# Fitting a helical minibinder to PdxT

This site on pyridoxal 5'-phosphate synthase subunit PdxT poses a mixed chemical problem. Glycine-containing loops expose polar backbone, hydrophobic side chains lie nearby, and charges of both signs dot the surface. A binder must cover this patchwork while compensating for the water that the polar groups give up.

Target sequence: MRIAILALQGAFAEHRQTLQKMGIETFLVRNLSDWRQPKDGLVIPGGESTTMMRLVRDLGLYEPIRRDIIDGLPTFGTCAGLIMLDGEHLGTMSIDVRRNAYGRQLGSFVTRAEMRGVGKVSMVFIRAPYINKVGKDCEALAIVDGHIVAARQGDQLVTSFHPELSDETAVHQYFIDMCQDRAKRK

Starting binder sequence: NNNMTPAERQAKIKELRVELAIIKAFKAQIIAILKATTSKKDARLDRKIIRVYSILIADVESYIAYLQ

The two are predicted to dock like this:
Amino acid sequence: MRIAILALQGAFAEHRQTLQKMGIETFLVRNLSDWRQPKDGLVIPGGESTTMMRLVRDLGLYEPIRRDIIDGLPTFGTCAGLIMLDGEHLGTMSIDVRRNAYGRQLGSFVTRAEMRGVGKVSMVFIRAPYINKVGKDCEALAIVDGHIVAARQGDQLVTSFHPELSDETAVHQYFIDMCQDRAKRK
Amino acid sequence: NNNMTPAERQAKIKELRVELAIIKAFKAQIIAILKATTSKKDARLDRKIIRVYSILIADVESYIAYLQ
């Protein structure tokens, strides 16, 4: 099992550390040559989504990544990575995203809440987006303060929060299980 | 793929500078919380949050420089 982590800018090191603790092999994607390696899944970490999208386009990664996601590559987007999967960016997930509206008074907060298919998990929100609504074939997995903060569409998973910043691995394990299930169907 | 006009570029830079100031203020708040924190677990999380804010600041600064 090899998981690609998009590492153009943004907070990718903590994702790698979490997956490494789980015994999962990872590699960083900084250019098209890196992308061409065999992979069983993709992690799109948090960062600044507009900057990350510009880099993805400038490095020739936009169409190869988008095509592979559409073709069923399991993909996990956190925070800015959630934004990147919406209709205005990579356009692979039917989610209506609201930016920079969550947690304005503090900028960050931590809570524990239920995530469907995972159980109760610690959720670290940092200037987080949220999902206003999900489209057809997209399922909300967690709701916090009346906002959708996790969703799944096929083999695409997104969270508004940063599971990689807690000591827990349950959300990453849910994603790895998705990758394993996809591999069995191939 | 958008080519911005000079006016649109300047408007975007202005928007990004407001966002940058907000992120810097929140980073300073978490630094203050960290200095007062006695829990090792909370301090470890606060340092991770500060790291994320530092990354966001660098990303926004890079985009402003690109637009200039």

The 68-residue minibinder meets the target mostly through helix 2, with support from helix 1. All structures here are modeled, and the binding effects estimated from them have not been tested experimentally. Each variant is built from and compared with the current lead, initially the starting design. Residues belong to the binder unless identified as the target's.

## Lys48Tyr and Leu56Ala

Q: What follows when helix 2 takes Lys48Tyr and Leu56Ala?

A: Predicted binding is weaker, so the starting design stays. In that design, Lys48 lies against target Leu165 and Leu56 against target Gly47. The variant cannot be placed reliably, leaving the lost charge and alanine's short reach as possible causes.

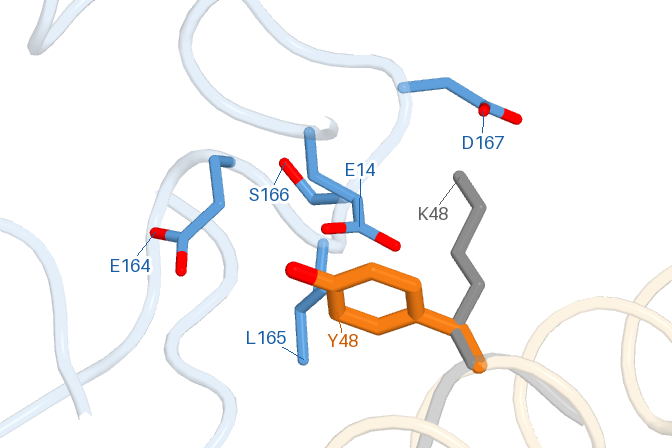
Lys48Tyr is laid onto the earlier design's pose, with the old side chain gray, the new one orange, and target residues including Leu165 and Asp167 blue. Each close-up shows one of several predicted models, with close polar atoms joined by dashes; the description keeps to bonds found in a majority of the models.

## Asn1Glu and Asp59Leu

Q: How do Asn1Glu and Asp59Leu affect the design?

A: Predicted binding is about the same, and neither is kept. Position 1, in a loop, has no lasting target contact in either form. On helix 2, Asp59 touches target Gln9 and Glu48, whereas leucine touches target Gln9 and Gly47. Lys48 gains a salt bridge to target Asp167, without evident net benefit.

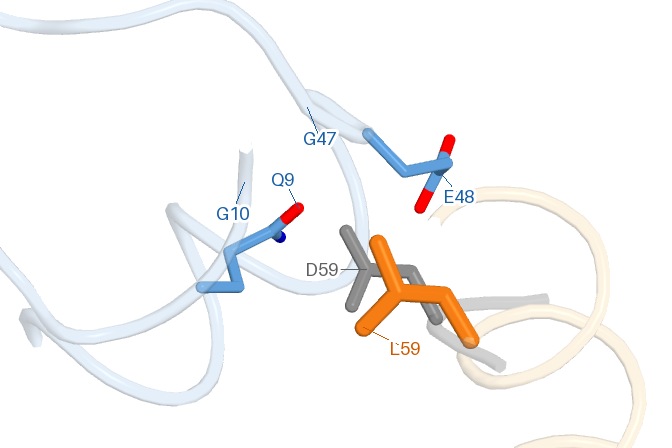
Asp59Leu is shown with target Gln9, Gly10, Gly47 and Glu48.

## Leu56Met and Asp59Met

Q: What is the effect of Leu56Met with Asp59Met on helix 2?

A: Predicted binding is much stronger, and this variant becomes the current lead. Met56 keeps leucine's contact with target Gly47 and also reaches target Arg127. Met59 retains target Gln9 and Glu48, adds target Gly10, Gly47, Thr51 and Met52, and makes a backbone hydrogen bond to target Thr51. Nearby, Val60 now meets target Glu48.

Flexible, uncharged methionine probably molds itself to this uneven surface, although neither substitution can be credited alone.

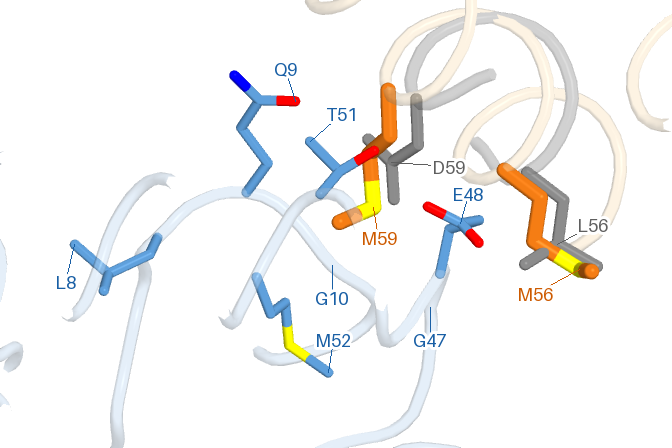
Asp59Met and Leu56Met appear with target residues including Gln9, Gly47, Thr51 and Met52.

## Glu19Thr and Tyr63Leu

Q: How does a variant with Glu19Thr and Tyr63Leu compare?

A: It has weaker predicted binding and is set aside. On helix 1, Glu19's salt bridge to target Arg127 gives way to a glancing threonine contact. On helix 2, Tyr63 covers target Thr50, Thr51 and Arg54, but leucine reaches only the first. Losing either the charge pair or the broad ring could explain the decline.

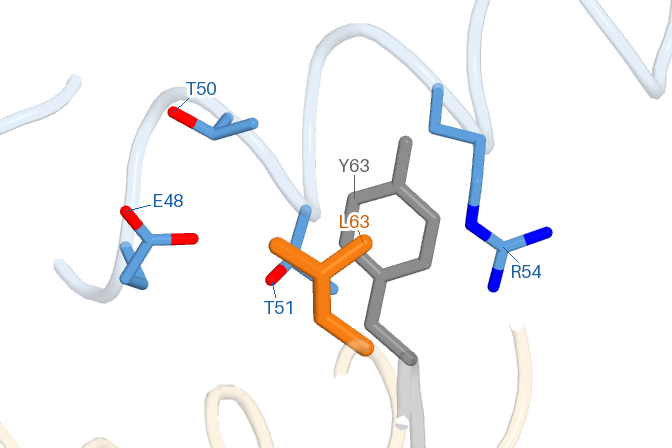
Tyr63Leu is drawn with target Glu48, Thr50, Thr51 and Arg54.

## Lys48Met and Val60Asn

Q: What happens with Lys48Met and Val60Asn, both on helix 2?

A: Predicted binding becomes much weaker, and the current lead stands. Met48 still rests on target Leu165 but lacks the amine with which lysine hydrogen-bonds to that residue's backbone. Asn60 only grazes target Glu48, against which valine sits. Met56 also loses target Gly47 and Met59 loses target Gly10, suggesting a wider disturbance.

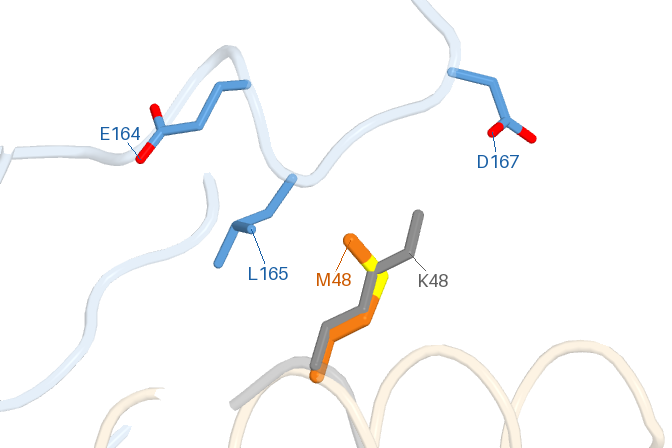
Lys48Met is shown with target Glu164, Leu165 and Asp167.

## Leu45Asn and Ile49Val

Q: How does the design respond to Leu45Asn and Ile49Val?

A: Much weaker predicted binding rules this pair out. In the current lead, these helix 2 residues cover a hydrophobic patch on the target's strands: Leu45 meets target Val110 and Val124, and Ile49 meets target Val124 and Ile126. The variant's placement is uncertain, but a polar amide and a shorter branched side chain plausibly cover that patch poorly.

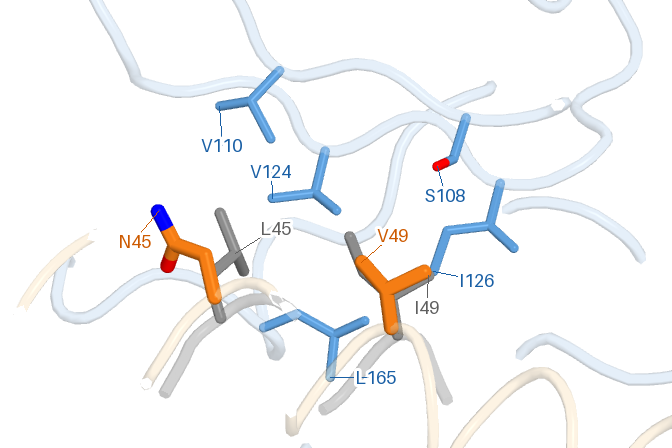
Ile49Val and Leu45Asn appear with target residues including Val110, Val124 and Ile126.

## Glu19Lys and Arg44Lys

Q: What comes of Glu19Lys on helix 1 and Arg44Lys on helix 2?

A: Predicted binding hardly changes, so the current lead is retained. Position 19 trades its salt bridge with target Arg127 for one with target Glu48 and a hydrogen bond to target Thr50, while approaching the like charge of target Arg99. Lys44 only brushes target Asp167, arginine's salt-bridge partner, and Ser62 gains a hydrogen bond to target Gln9. The gains and losses may cancel.

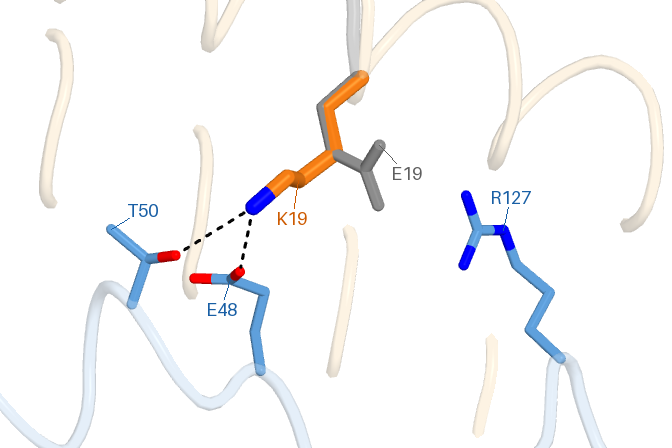
Glu19Lys is drawn with target Glu48, Thr50 and Arg127.

## Arg51His and Met56Phe

Q: Where do Arg51His and Met56Phe on helix 2 leave the design?

A: They leave predicted binding far weaker and are dropped. Before the substitutions, Arg51 forms a salt bridge with target Glu14, and Met56 contacts target Gly47 and Arg127. No dependable arrangement emerges for the variant. Shorter, mostly neutral histidine may fail to sustain the bridge, and a rigid phenyl ring may fit badly against the loops.

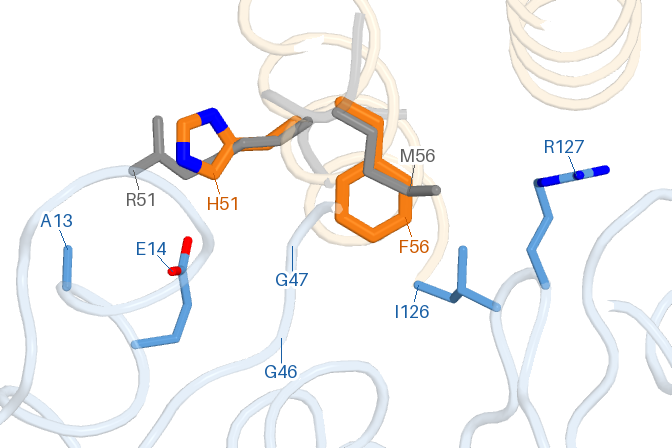
Met56Phe and Arg51His are shown with target residues including Glu14, Gly47 and Arg127.

## Phe26Asn and Lys48Leu

Q: How does Phe26Asn on helix 1 fare alongside Lys48Leu on helix 2?

A: The pair gives much weaker predicted binding and is not adopted. Phe26 spreads across target Leu106, Gly107 and Arg127, which asparagine merely skims. Leu48 keeps target Leu165 and adds target Glu14, but cannot supply lysine's hydrogen bond, and Met56 loses target Gly47. The cost may come from removing the ring without a compensating interaction, from losing the amine, or from both.

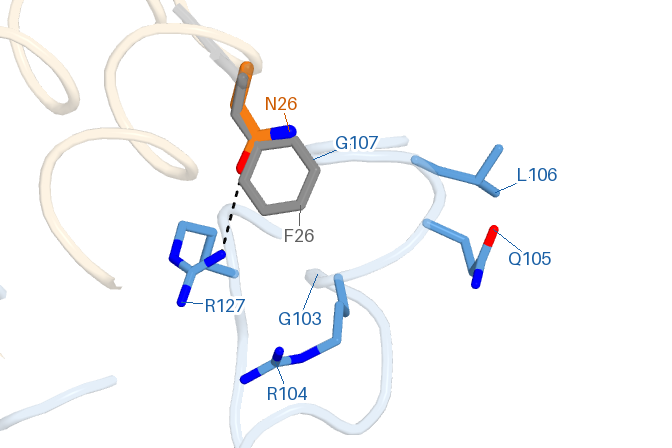
Phe26Asn appears with target residues including Leu106, Gly107 and Arg127.

## Ile55Phe and Met56Glu

Q: What do the neighboring substitutions Ile55Phe and Met56Glu do?

A: Binding is predicted to be much weaker, and neither carries forward. In the current lead's helix 2, Ile55 nestles against target Gly10 and Ala11, and Met56 against target Gly47 and Arg127. Added bulk or charge so close to the target's backbone could be costly, but the modeled complex is too uncertain to show this.

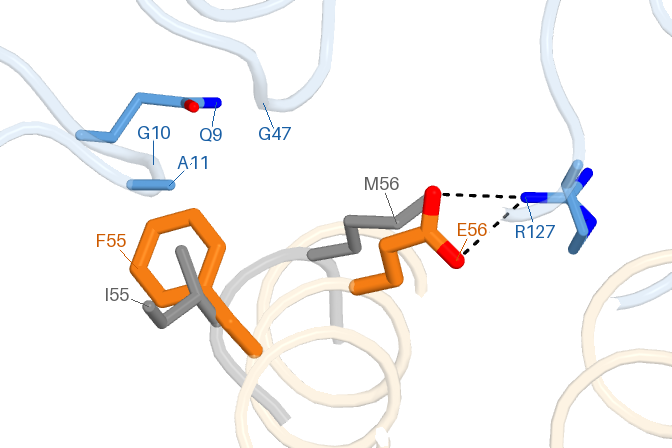
Ile55Phe and Met56Glu are drawn with target Gln9, Gly10, Ala11, Gly47 and Arg127.

## Glu19Asp and Tyr53Gln

Q: What results from combining Glu19Asp with Tyr53Gln?

A: With predicted binding far weaker, the current lead holds. There, Glu19 on helix 1 pairs with target Arg127, while Tyr53 on helix 2 leans on target Ile126 and hydrogen-bonds to the backbone of target Gly107. Aspartate has less reach and glutamine lacks the ring, though without a trustworthy model of the variant these explanations remain tentative.

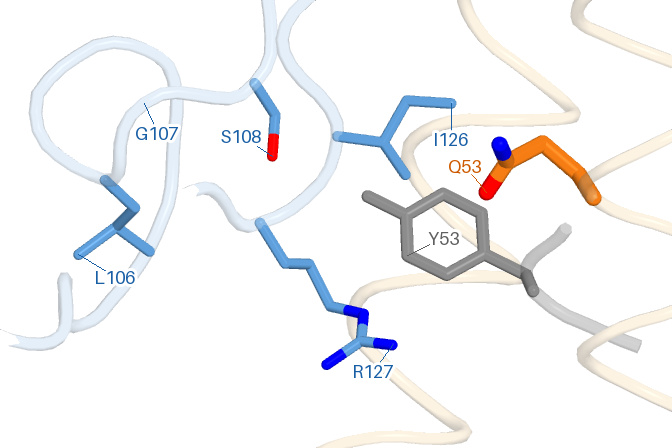
Tyr53Gln is shown with target residues including Gly107, Ile126 and Arg127.

## Glu19Ser and Met59Asn

Q: How do Glu19Ser on helix 1 and Met59Asn on helix 2 compare with the current lead?

A: Predicted binding is much weaker, and both are discarded. The variant's contacts cannot be assigned reliably. Serine cannot reproduce Glu19's salt bridge to target Arg127, and short, polar asparagine probably cannot fill Met59's niche among target Gln9, Gly47, Thr51 and Met52.

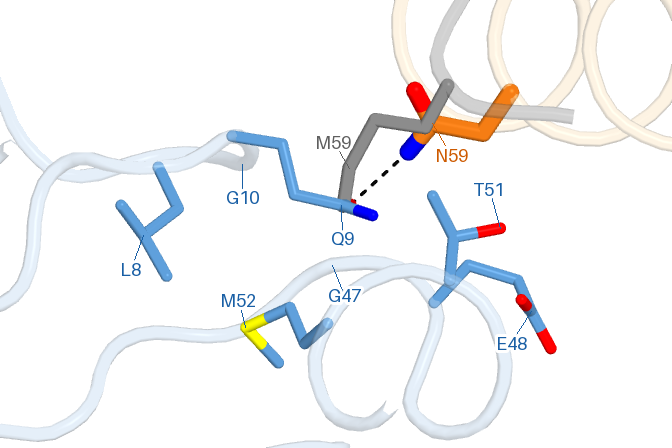
Met59Asn appears with target residues including Gln9, Gly47, Thr51 and Met52.

## Ile55Asn and Met56Glu

Q: What happens when helix 2 carries Ile55Asn and Met56Glu?

A: The result is far weaker predicted binding, leaving the current lead in place. Asn55 hydrogen-bonds to the backbone of target Gly10 but gives up isoleucine's contact with target Ala11. Glu56 forms a salt bridge with target Arg127 but loses methionine's contact with target Gly47. These polar bonds may not repay the lost packing and the cost of shedding water.

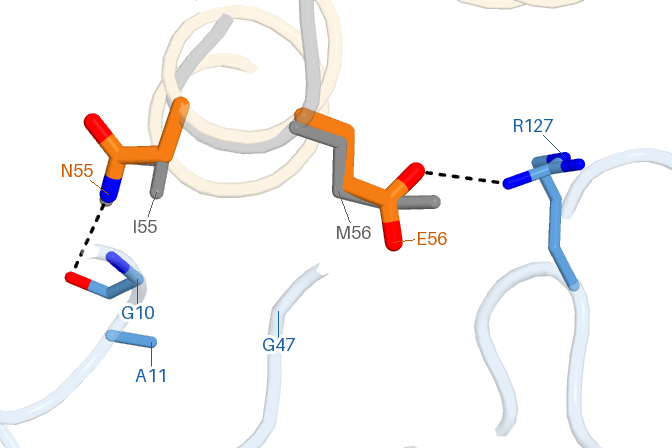
Met56Glu and Ile55Asn are drawn with target Gly10, Ala11, Gly47 and Arg127.

## Ile22Glu and Phe26Asp

Q: What follows from Ile22Glu and Phe26Asp on helix 1?

A: Predicted binding is stronger, and both substitutions join the current lead. Ile22 scarcely reaches target Arg127, whereas Glu22 forms a salt bridge with it. Asp26 gives up phenylalanine's contact with target Leu106, keeps target Gly107 and also bridges to target Arg127. Ile23 and Tyr53 now rest against that arginine, while Glu19 loses its own bridge and touches target Glu48.

Paired carboxylates plausibly complement the arginine's positive charge well enough to make up for the ring, although their separate contributions are unknown.

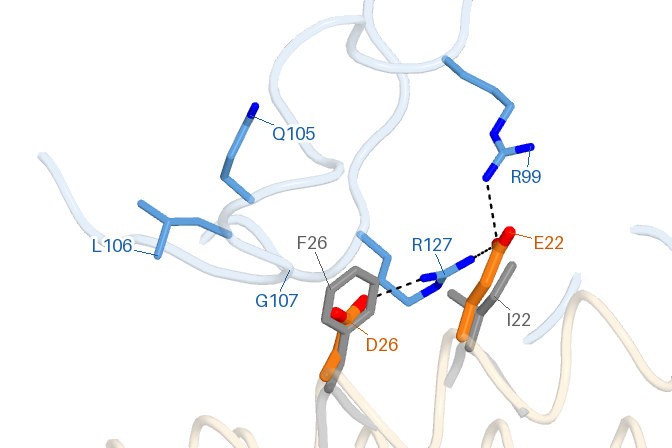
Phe26Asp and Ile22Glu are shown with target residues including Leu106, Gly107 and Arg127.

## Lys48Gln and Met56Glu

Q: How does the current lead respond to Lys48Gln and Met56Glu on helix 2?

A: Its predicted binding becomes weaker, so neither is kept. Glutamine preserves lysine's contact with target Leu165 but removes a positive charge, and Val52 loses touch with that leucine. Glu56 stays against target Gly47 but no longer reaches target Arg127. With Glu22 and Asp26 already beside that arginine, the added acid may be left without a partner.

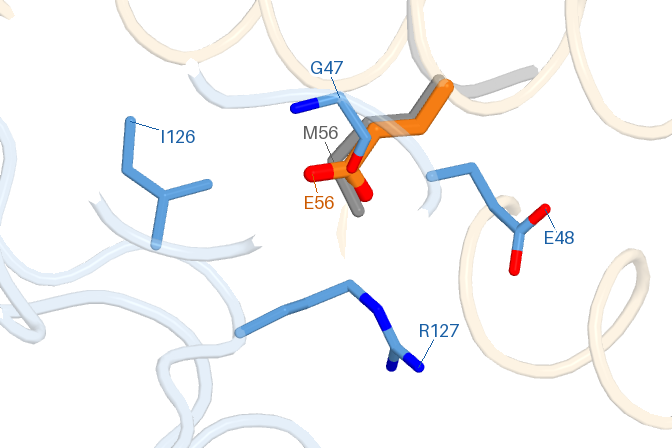
Met56Glu appears with target Gly47, Glu48, Ile126 and Arg127.

## Ile23Val and Lys48Arg

Q: What is the effect of Ile23Val on helix 1 with Lys48Arg on helix 2?

A: Predicted binding is essentially unchanged, and the current lead remains. Valine touches target Arg127 as isoleucine does. Arg48 keeps lysine's contact with target Leu165, hydrogen-bonds to its backbone and forms a salt bridge with target Asp167. Elsewhere, Tyr66 loses a hydrogen bond to target Asp58. Both substitutions preserve chemical character, which may be why they are tolerated.

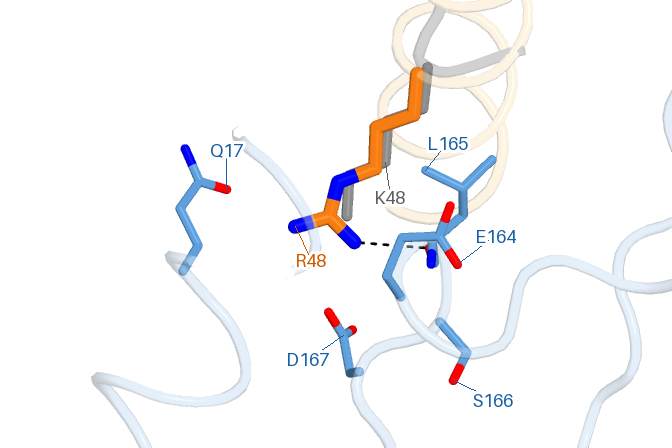
Lys48Arg is drawn with target residues including Glu164, Leu165 and Asp167.

## Ile23Gln and Lys48Val

Q: What do Ile23Gln and Lys48Val do at the same two positions?

A: They make predicted binding much weaker and are set aside. Gln23 still meets target Arg127 and Val48 still meets target Leu165, so these contacts alone do not explain the drop. Met56 loses target Arg127 as Glu19 regains its bridge there. Reduced hydrophobicity at 23, or lost length and charge at 48, may contribute.

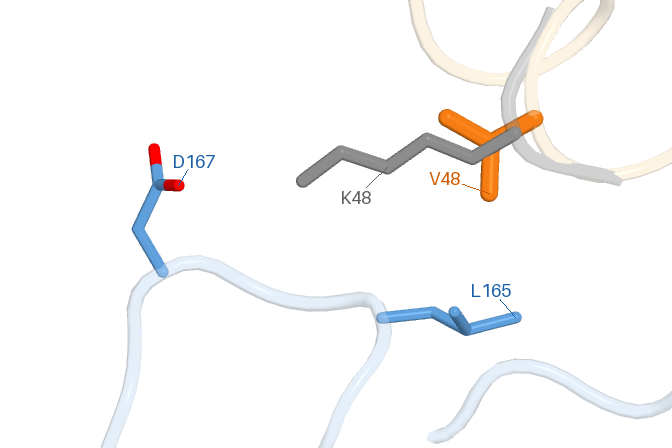
Lys48Val is shown with target Leu165 and Asp167.

## The resulting design

The best design overall carries Ile22Glu, Phe26Asp, Leu56Met and Asp59Met. Its predicted binding is much stronger than that of the starting design, and its interface is modeled with confidence.

Final binder sequence: NNNMTPAERQAKIKELRVELAEIKADKAQIIAILKATTSKKDARLDRKIIRVYSIMIAMVESYIAYLQ

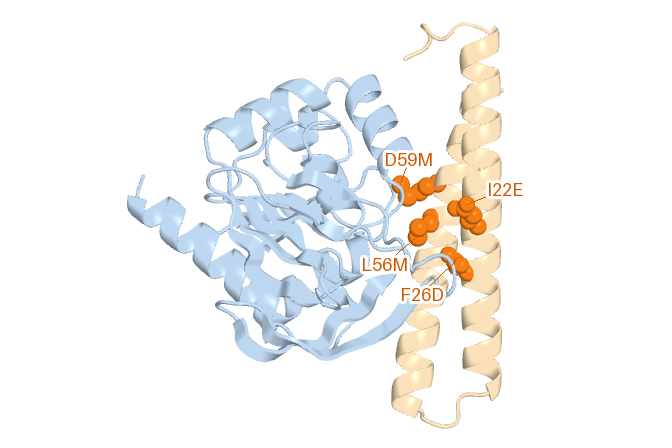
The whole final complex shows the target in pale blue and the binder in pale orange, with side chains that differ from the start as orange spheres.

## What this target wants from a binder

The predictions favor a largely hydrophobic face on helix 2. Leu45, Ile49 and Val52 cover the patch around target Val124 and Ile126, while Ile55 and flexible methionines at 56 and 59 fit the loops around target Gly10 and Gly47. Val60 and tyrosines at 53 and 63 extend this face.

Around it, they favor complementary charges: acids at 22 and 26 for target Arg127, with a branched hydrophobic residue at 23, arginine at 51 for target Glu14, and lysine or arginine at 48 near target Leu165 and Asp167.

They disfavor variants with small polar residues at 45, 55, 59 or 60, phenylalanine at 55 or 56, alanine or glutamate at 56, or an uncharged residue at 48. Because every variant changes two positions, each single-position preference remains an inference.